A valine near the C terminus of the target sits in a cradle of side chains from the starting nanobody. The target is a phage tail tape measure protein chaperone from Bacillaceae, or possibly one domain of it, and the site is mostly helical.

Target sequence: MLKIELYNPELDKVETFTEGFVSARALRRVIEFGVKQETEVMNELEQLDELVALVASLFRSEKVNFDTIYDGIASDKIAEVLSGILQDVLGGEAKKKKSQMELAKVTE

Starting nanobody: QVQLVESGGGLVQAGGSLRLSCAASGFLLILRPTAWYRQAPGKEREWVAAIDGFGIEAKYADSVKGRFTISRDNAKNTVYLQMNSLKPEDTAVYYCYVRYGGDYWGQGTQVTVSA

Backbone model:
Amino acid sequence: MLKIELYNPELDKVETFTEGFVSARALRRVIEFGVKQETEVMNELEQLDELVALVASLFRSEKVNFDTIYDGIASDKIAEVLSGILQDVLGGEAKKKKSQMELAKVTE
Amino acid sequence: QVQLVESGGGLVQAGGSLRLSCAASGFLLILRPTAWYRQAPGKEREWVAAIDGFGIEAKYADSVKGRFTISRDNAKNTVYLQMNSLKPEDTAVYYCYVRYGGDYWGQGTQVTVSA
């Protein structure tokens, strides 16, 4: 269901972690994050820290956390990787509805 | 300091192409829906294209459908507008727009399409 690949520098290899159950709390957190980005002024570090913390909270493995996400994903890839995981939390119907609402807000 | 900077405008002959860029600094565009607007002399600013926060769904004004494509590159913190088959009526200042604690606009880039 959810999947993240993290480079482990101690093992010099990429490890894969998955979550089969995506809770309603996870969905709520993703929606809440989107609203916060729209309504609040946050600098680049604040935005990235919150995105990393959000994604870390989606995985039960203690090996997926704030530090291992930052250490395990290339700097030019981290935003896209984390965004993809948020898409997976939303699922097809919620993702379409969120997209329609977002597009409406910027096209008025 | 927070900025949206449009670039890539210029003078082009009808039928030509341009790619506009909207680069953000001081904040991240990731997961933020972004839109392009344009304003021709003597007219009101009008919406042209929009892309959702994930970069999967896009919406276009009828006058540009099939000719313009909006896209994003989150690694470069940039949104693009690829404009093909340009017409003189596309002549305008093009602005990018996000919601960032409110309405936030770039300074604009001039596109001029000669007959």

That valine is the target's Val106. Nearby, the nanobody's CDR2 lies against the target's Leu86 to Leu103 region, while CDR1 reaches over to Gln37 and Gln47. Numbering runs sequentially along each chain, not by an antibody scheme.

All structures and effects described here are computed predictions, not measurements. Each candidate adds mutations to the template, the best nanobody so far, and is compared with it.

## Candidate 1: positions 27, 52 and 54

The mutations are phenylalanine 27 to asparagine, aspartate 52 to isoleucine and phenylalanine 54 to lysine. Phe27 only grazes the target. Asp52 hydrogen bonds to the target's Ser99 and lies against Leu103, close to the like-charged Glu102, while Phe54 rests on the target's Leu86, Gln87, Leu90 and Lys95.

The set is predicted to destabilize the complex severely, and no reliable pose emerges. Burying a lysine among leucines and losing the Ser99 bond are both plausible costs, but they cannot be separated.

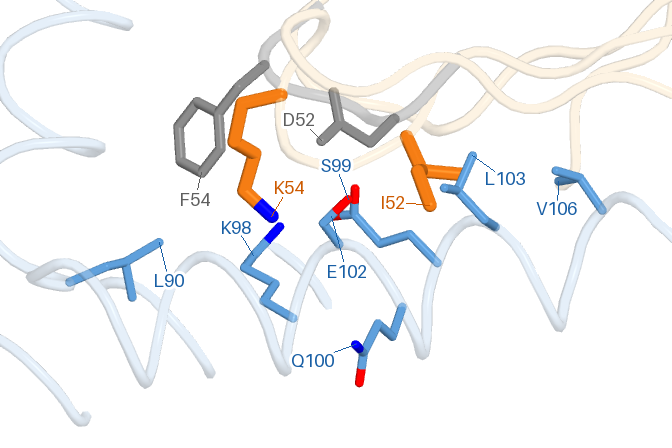
Phenylalanine 54 to lysine and aspartate 52 to isoleucine, laid onto the template's pose near the target's Leu90, Ser99 and Leu103, with old side chains gray, new ones orange and target residues blue. Only one of the repeated predictions is pictured each time, with dashes for its possible hydrogen bonds; the text follows the consensus of the predictions, so the two can differ.

## Candidate 2: positions 26, 30 and 32

This candidate combines glycine 26 to alanine, isoleucine 30 to threonine and arginine 32 to serine. Gly26 is at the interface's edge, Ile30 touches the target's Ala79 and Ser83, and Arg32 lies along the target's Gln37 and hydrogen bonds to its backbone.

A large destabilization is predicted, with no dependable placement of the nanobody. Shortening two contacting side chains may leave CDR1 with too little grip.

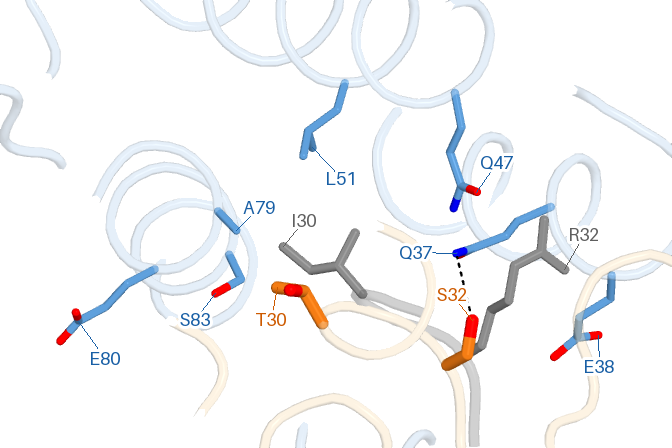
Isoleucine 30 to threonine and arginine 32 to serine, with the target's Gln37, Ala79 and Ser83.

## Candidate 3: position 31

The single mutation is leucine 31 to proline, at a CDR1 residue that leans on the target's Phe33.

It is predicted to destabilize the complex. Pro31 keeps Phe33 and adds the target's Gln37. Other contacts appear elsewhere, though the binder's Phe54 loses the target's Lys95. These exchanges do not clearly explain the result; proline may constrain the loop unfavorably.

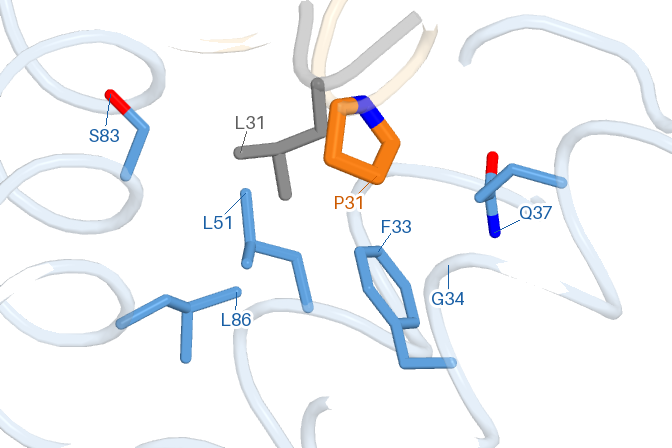
Leucine 31 to proline, beside the target's Phe33, Gln37 and Leu51.

## Candidate 4: positions 27, 33 and 51

Here the mutations are phenylalanine 27 to histidine, proline 33 to lysine and isoleucine 51 to proline. Pro33 fits against the target's Glu102 and Val106, whereas Phe27 and Ile51 make only glancing contact.

Together they are predicted to destabilize the complex greatly, leaving its geometry uncertain. Lysine may crowd the target helix, or proline may distort the strand leading into CDR2.

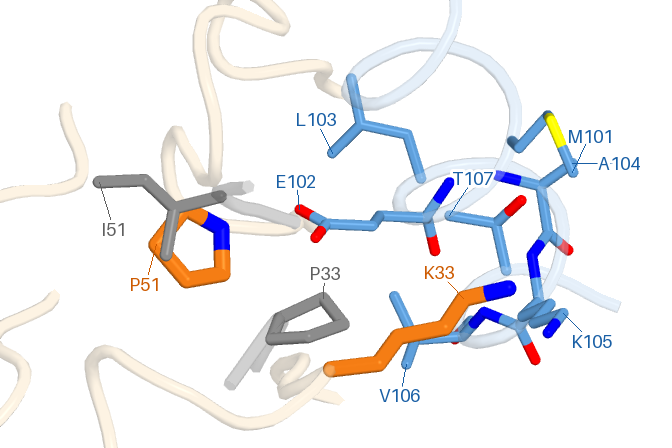
Proline 33 to lysine and isoleucine 51 to proline, laid onto the template's pose by the target's Glu102, Leu103 and Val106.

## Candidate 5: position 26

Glycine 26 to lysine alters a residue that brushes the target's Met42, Asn43 and Glu44.

Predicted stability is essentially unchanged, and the template stays. Lys26 brushes the same residues without forming a salt bridge to Glu44, probably because it remains out in solvent.

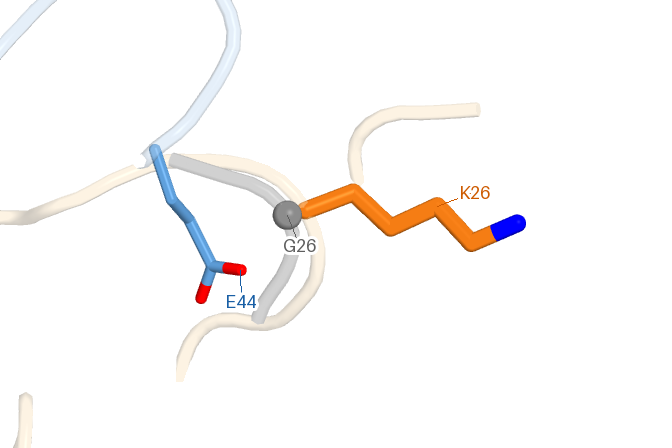
Glycine 26 to lysine, near the target's Glu44.

## Candidate 6: positions 32, 33 and 97

Arginine 32 to asparagine comes with proline 33 to serine and tyrosine 97 to valine. Arg32 engages the target's Gln37, Pro33 meets Glu102 and Val106, and Tyr97 in CDR3 also covers Val106.

The combination is predicted to destabilize the complex. Asn32 retains the hydrogen bond to Gln37 but not the packing, Ser33 merely skims the target's Glu38, and Val97 has no lasting contact. The binder's Tyr100 also stops packing against the target's Met42. Uncovering Val106 is a likely contributor, although no mutation is isolated.

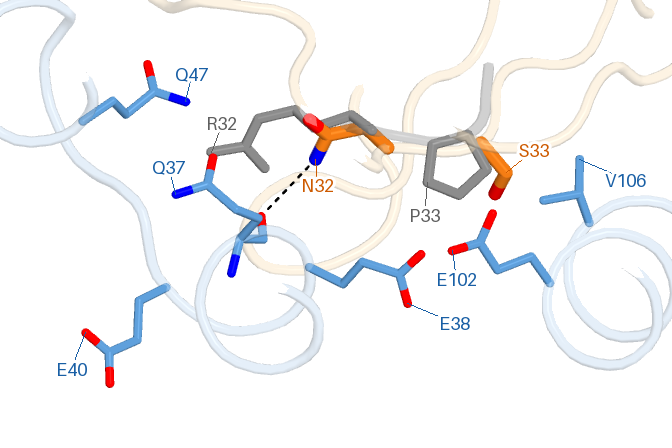
Arginine 32 to asparagine and proline 33 to serine, with the target's Gln37, Glu38, Glu102 and Val106.

## Candidate 7: position 33

Proline 33 to lysine now appears alone, replacing the ring that sits against the target's Glu102 and Val106.

The complex is predicted to be strongly destabilized, and no trustworthy pose is found. This mutation could therefore account for candidate 4 by itself. Despite the nearby glutamate, the space seems too tight for a long, charged side chain.

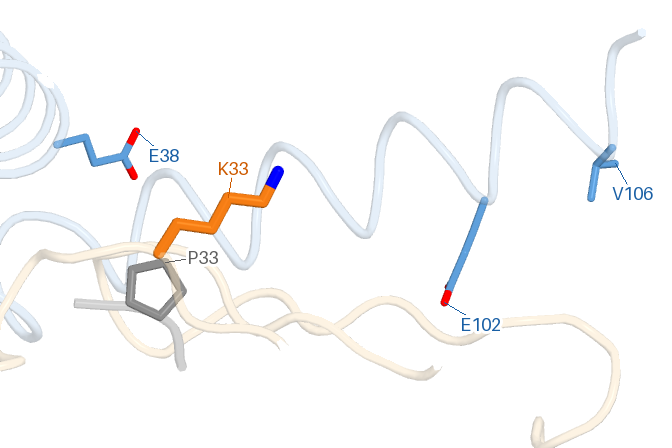
Proline 33 to lysine, among the target's Glu38, Glu102 and Val106.

## Candidate 8: positions 26 and 52

Glycine 26 to glutamate is paired with aspartate 52 to tyrosine. Gly26 is peripheral, while Asp52 bonds to the target's Ser99 and sits close to Glu102 and Leu103.

The pair is predicted to destabilize the complex sharply, with no convincing docking. Since position 26 tolerates lysine, suspicion falls on the bulky tyrosine, though Glu26 might also repel the target's Glu44.

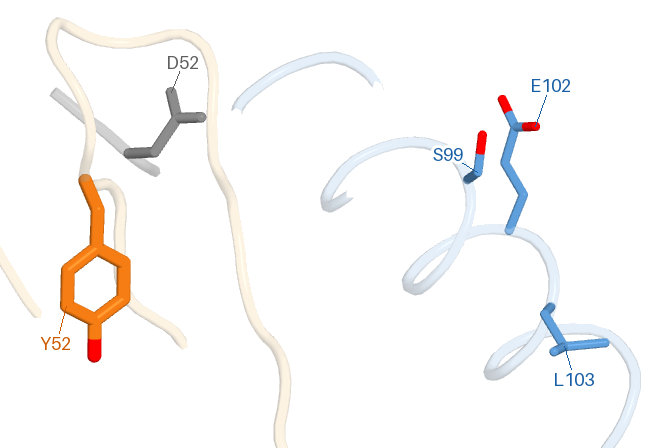
Aspartate 52 to tyrosine, facing the target's Ser99, Glu102 and Leu103.

## Candidate 9: position 58

Alanine 58 to threonine changes a CDR2 residue with no persistent target contact.

This mutation is predicted to stabilize the complex, and the candidate becomes the template. Thr58 only grazes the target's Leu103, but the neighboring binder residue Lys59 now packs against Leu103 and hydrogen bonds to the target's Thr107. The benefit looks indirect: threonine suits beta strands and may help position Lys59.

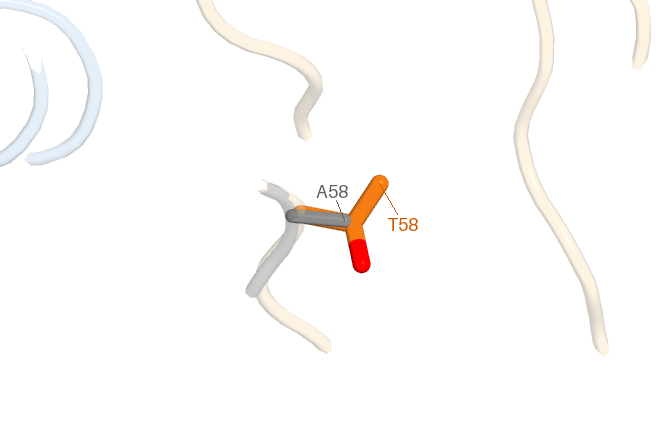
Alanine 58 to threonine, with no target residue close enough to be drawn.

## Candidate 10: position 97

Tyrosine 97 to aspartate replaces the aromatic ring lying on the target's Val106.

The predicted result is a heavy destabilization. Asp97 makes no steady contact, and losses elsewhere, including the binder's Lys59 against the target's Leu103, accompany a few gains in CDR2. Like valine in candidate 6, aspartate is probably too short to cover Val106, and its charge is a poor match for a nonpolar surface.

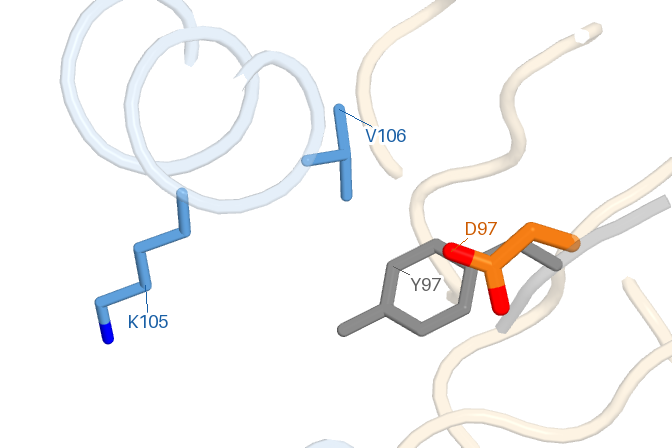
Tyrosine 97 to aspartate, next to the target's Lys105 and Val106.

## Candidate 11: positions 30 and 100

The mutations are isoleucine 30 to leucine and tyrosine 100 to alanine. Ile30 touches the target's Ala79 and Ser83. Tyr100 lies on the target's Val41 and Met42 and hydrogen bonds to the Met42 backbone.

The pair is predicted to stabilize the complex and is carried forward. Leu30 keeps Ala79 and gains a backbone hydrogen bond to the target's Gln37. Ala100 makes only light contact, but the binder's Tyr104 takes over at Val41, and its Ile56 picks up the target's Lys95. The loops may settle better this way, though neither mutation can claim the credit alone.

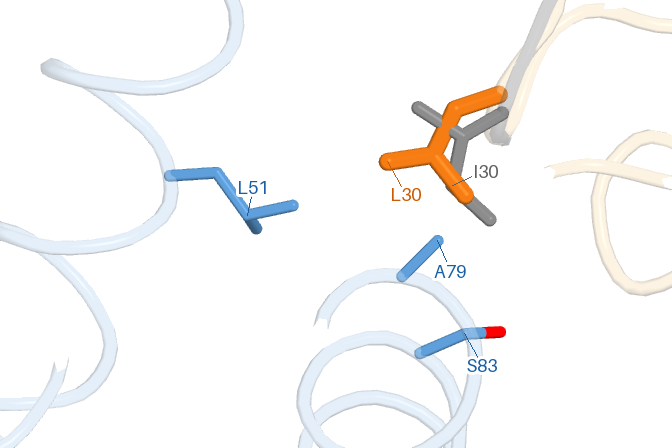
Isoleucine 30 to leucine, with the target's Leu51, Ala79 and Ser83.

## Candidate 12: positions 26 and 52

Glycine 26 to asparagine accompanies aspartate 52 to tyrosine. In the template, Gly26 still skirts the target's Met42 to Glu44, and Asp52 still bonds to Ser99 and contacts Leu103.

These mutations are predicted to destabilize the complex by a wide margin. Asn26 stays peripheral, while Tyr52 touches Ser99 without the hydrogen bond. The pose shifts, moving the binder's Pro33 off the target's Glu102 and Val106 and onto Glu38 and Gln100. Every candidate that replaces Asp52 so far fares badly, which suggests a need for a short hydrogen bonding group, although it is never mutated alone.

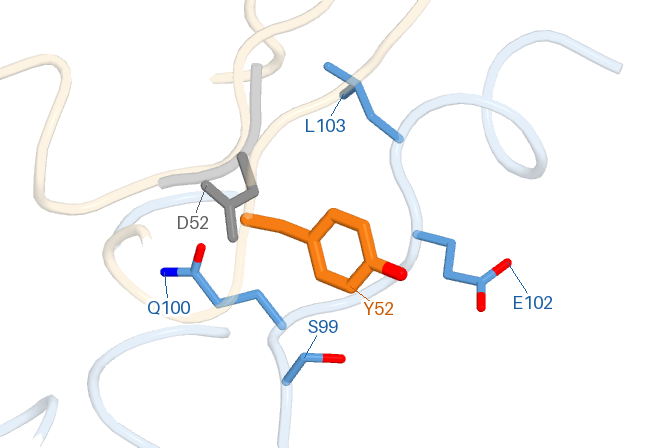
Aspartate 52 to tyrosine, near the target's Ser99, Gln100, Glu102 and Leu103.

## Candidate 13: positions 33, 57 and 99

This candidate joins proline 33 to alanine, glutamate 57 to tyrosine and arginine 99 to leucine. Pro33 meets the target's Glu102 and Val106, Glu57 touches the target's Ser99, and Arg99 by now only brushes a few residues, including the target's Lys105.

The trio is predicted to stabilize the complex and forms the new template. Ala33 preserves both of proline's contacts, Tyr57 extends over the target's Lys96 as well as Ser99, and Leu99 remains marginal. The binder's Phe54 gives up a contact with the target's Lys98. A ring lying along the Lys96 side chain could explain the gain, but the individual contributions are unresolved.

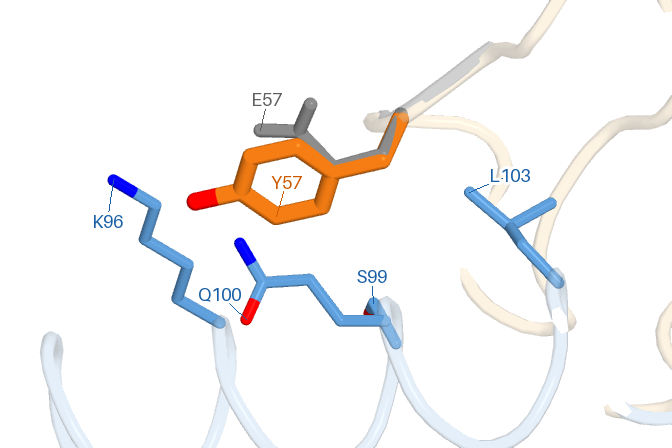
Glutamate 57 to tyrosine, alongside the target's Lys96, Ser99 and Leu103.

## Candidate 14: position 28

Leucine 28 to tyrosine enlarges a CDR1 residue that rests on the target's Glu44 and Gln47 and hydrogen bonds to Gln47 through its backbone.

Destabilization of the complex is predicted. Tyr28 keeps all those interactions, so the contacts offer no explanation; the ring may simply fit less well.

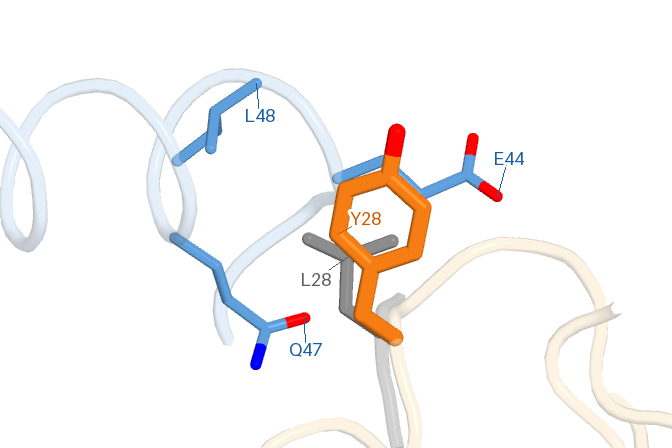
Leucine 28 to tyrosine, with the target's Glu44, Gln47 and Leu48.

## Candidate 15: positions 35 and 54

Alanine 35 to glycine is combined with phenylalanine 54 to tyrosine. Ala35 touches the target's Val106, and Phe54 sits on Leu86, Gln87, Leu90 and Lys95.

The two are predicted to destabilize the complex drastically. Gly35 scarcely reaches Val106, though the binder's Tyr37 now packs there. Tyr54 loses Lys95, and the binder's Lys59 no longer bonds to the target's Thr107. A gap beside Val106 or a hydroxyl among the leucines could each be responsible.

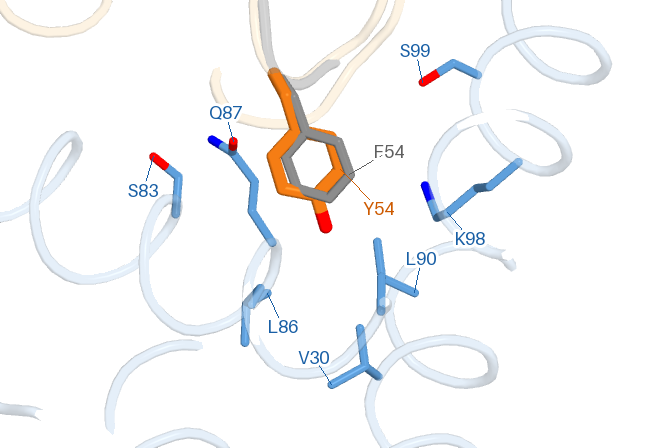
Phenylalanine 54 to tyrosine, surrounded by the target's Val30, Leu86, Gln87 and Leu90.

## Candidate 16: position 28

Leucine 28 to isoleucine moves the branch point of the side chain that contacts the target's Glu44 and Gln47.

This is predicted to destabilize the complex. Both contacts and the backbone hydrogen bond survive, so again they do not account for the loss. With tyrosine also disfavored, leucine's particular shape seems to matter.

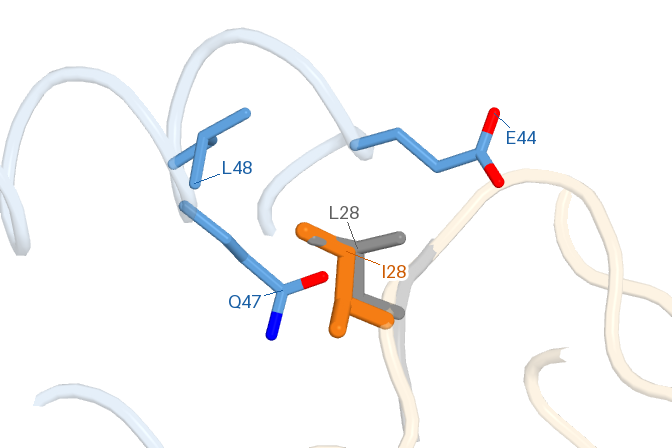
Leucine 28 to isoleucine, against the target's Glu44, Gln47 and Leu48.

## The resulting design

Candidate 13 is the best overall, carrying Leu30, Ala33, Tyr57, Thr58, Leu99 and Ala100. Its interface is modelled with confidence, and its complex is predicted to be far more stable than the starting one.

Final nanobody: QVQLVESGGGLVQAGGSLRLSCAASGFLLLLRATAWYRQAPGKEREWVAAIDGFGIYTKYADSVKGRFTISRDNAKNTVYLQMNSLKPEDTAVYYCYVLAGGDYWGQGTQVTVSA

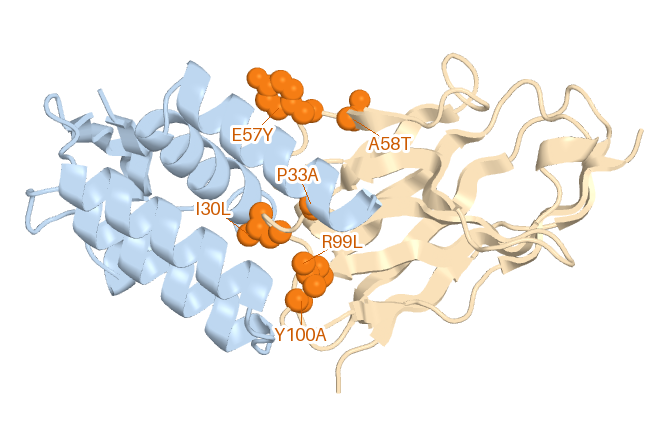
The whole final complex, with the target pale blue, the binder pale orange and side chains that differ from the start as orange spheres.

The predictions favor a binder that encloses the target's Val106, using a small nonpolar residue at 33, alanine at 35 and tyrosine at 97, with Tyr37 bonding to the valine's backbone. In CDR2 they favor phenylalanine at 54 for the target's Leu86 and Leu90, and aspartate at 52 for Ser99 despite the nearby Glu102, though evidence for both comes from combined mutations. Threonine at 58 appears to help the binder's Lys59 engage the target's Leu103 and Thr107, and tyrosine at 57 suits Lys96.

In CDR1, the preferred arrangement has Leu28 against the target's Gln47, with Leu30, Leu31 and Arg32 all hydrogen bonding to the target's Gln37. Position 26 tolerates lysine, and the best design does without large side chains like arginine at 99 or tyrosine at 100. The predictions argue against lysine at 33, aspartate at 97, proline at 31 and tyrosine or isoleucine at 28, and less directly against bulk at 52, polar groups at 54 and glycine at 35.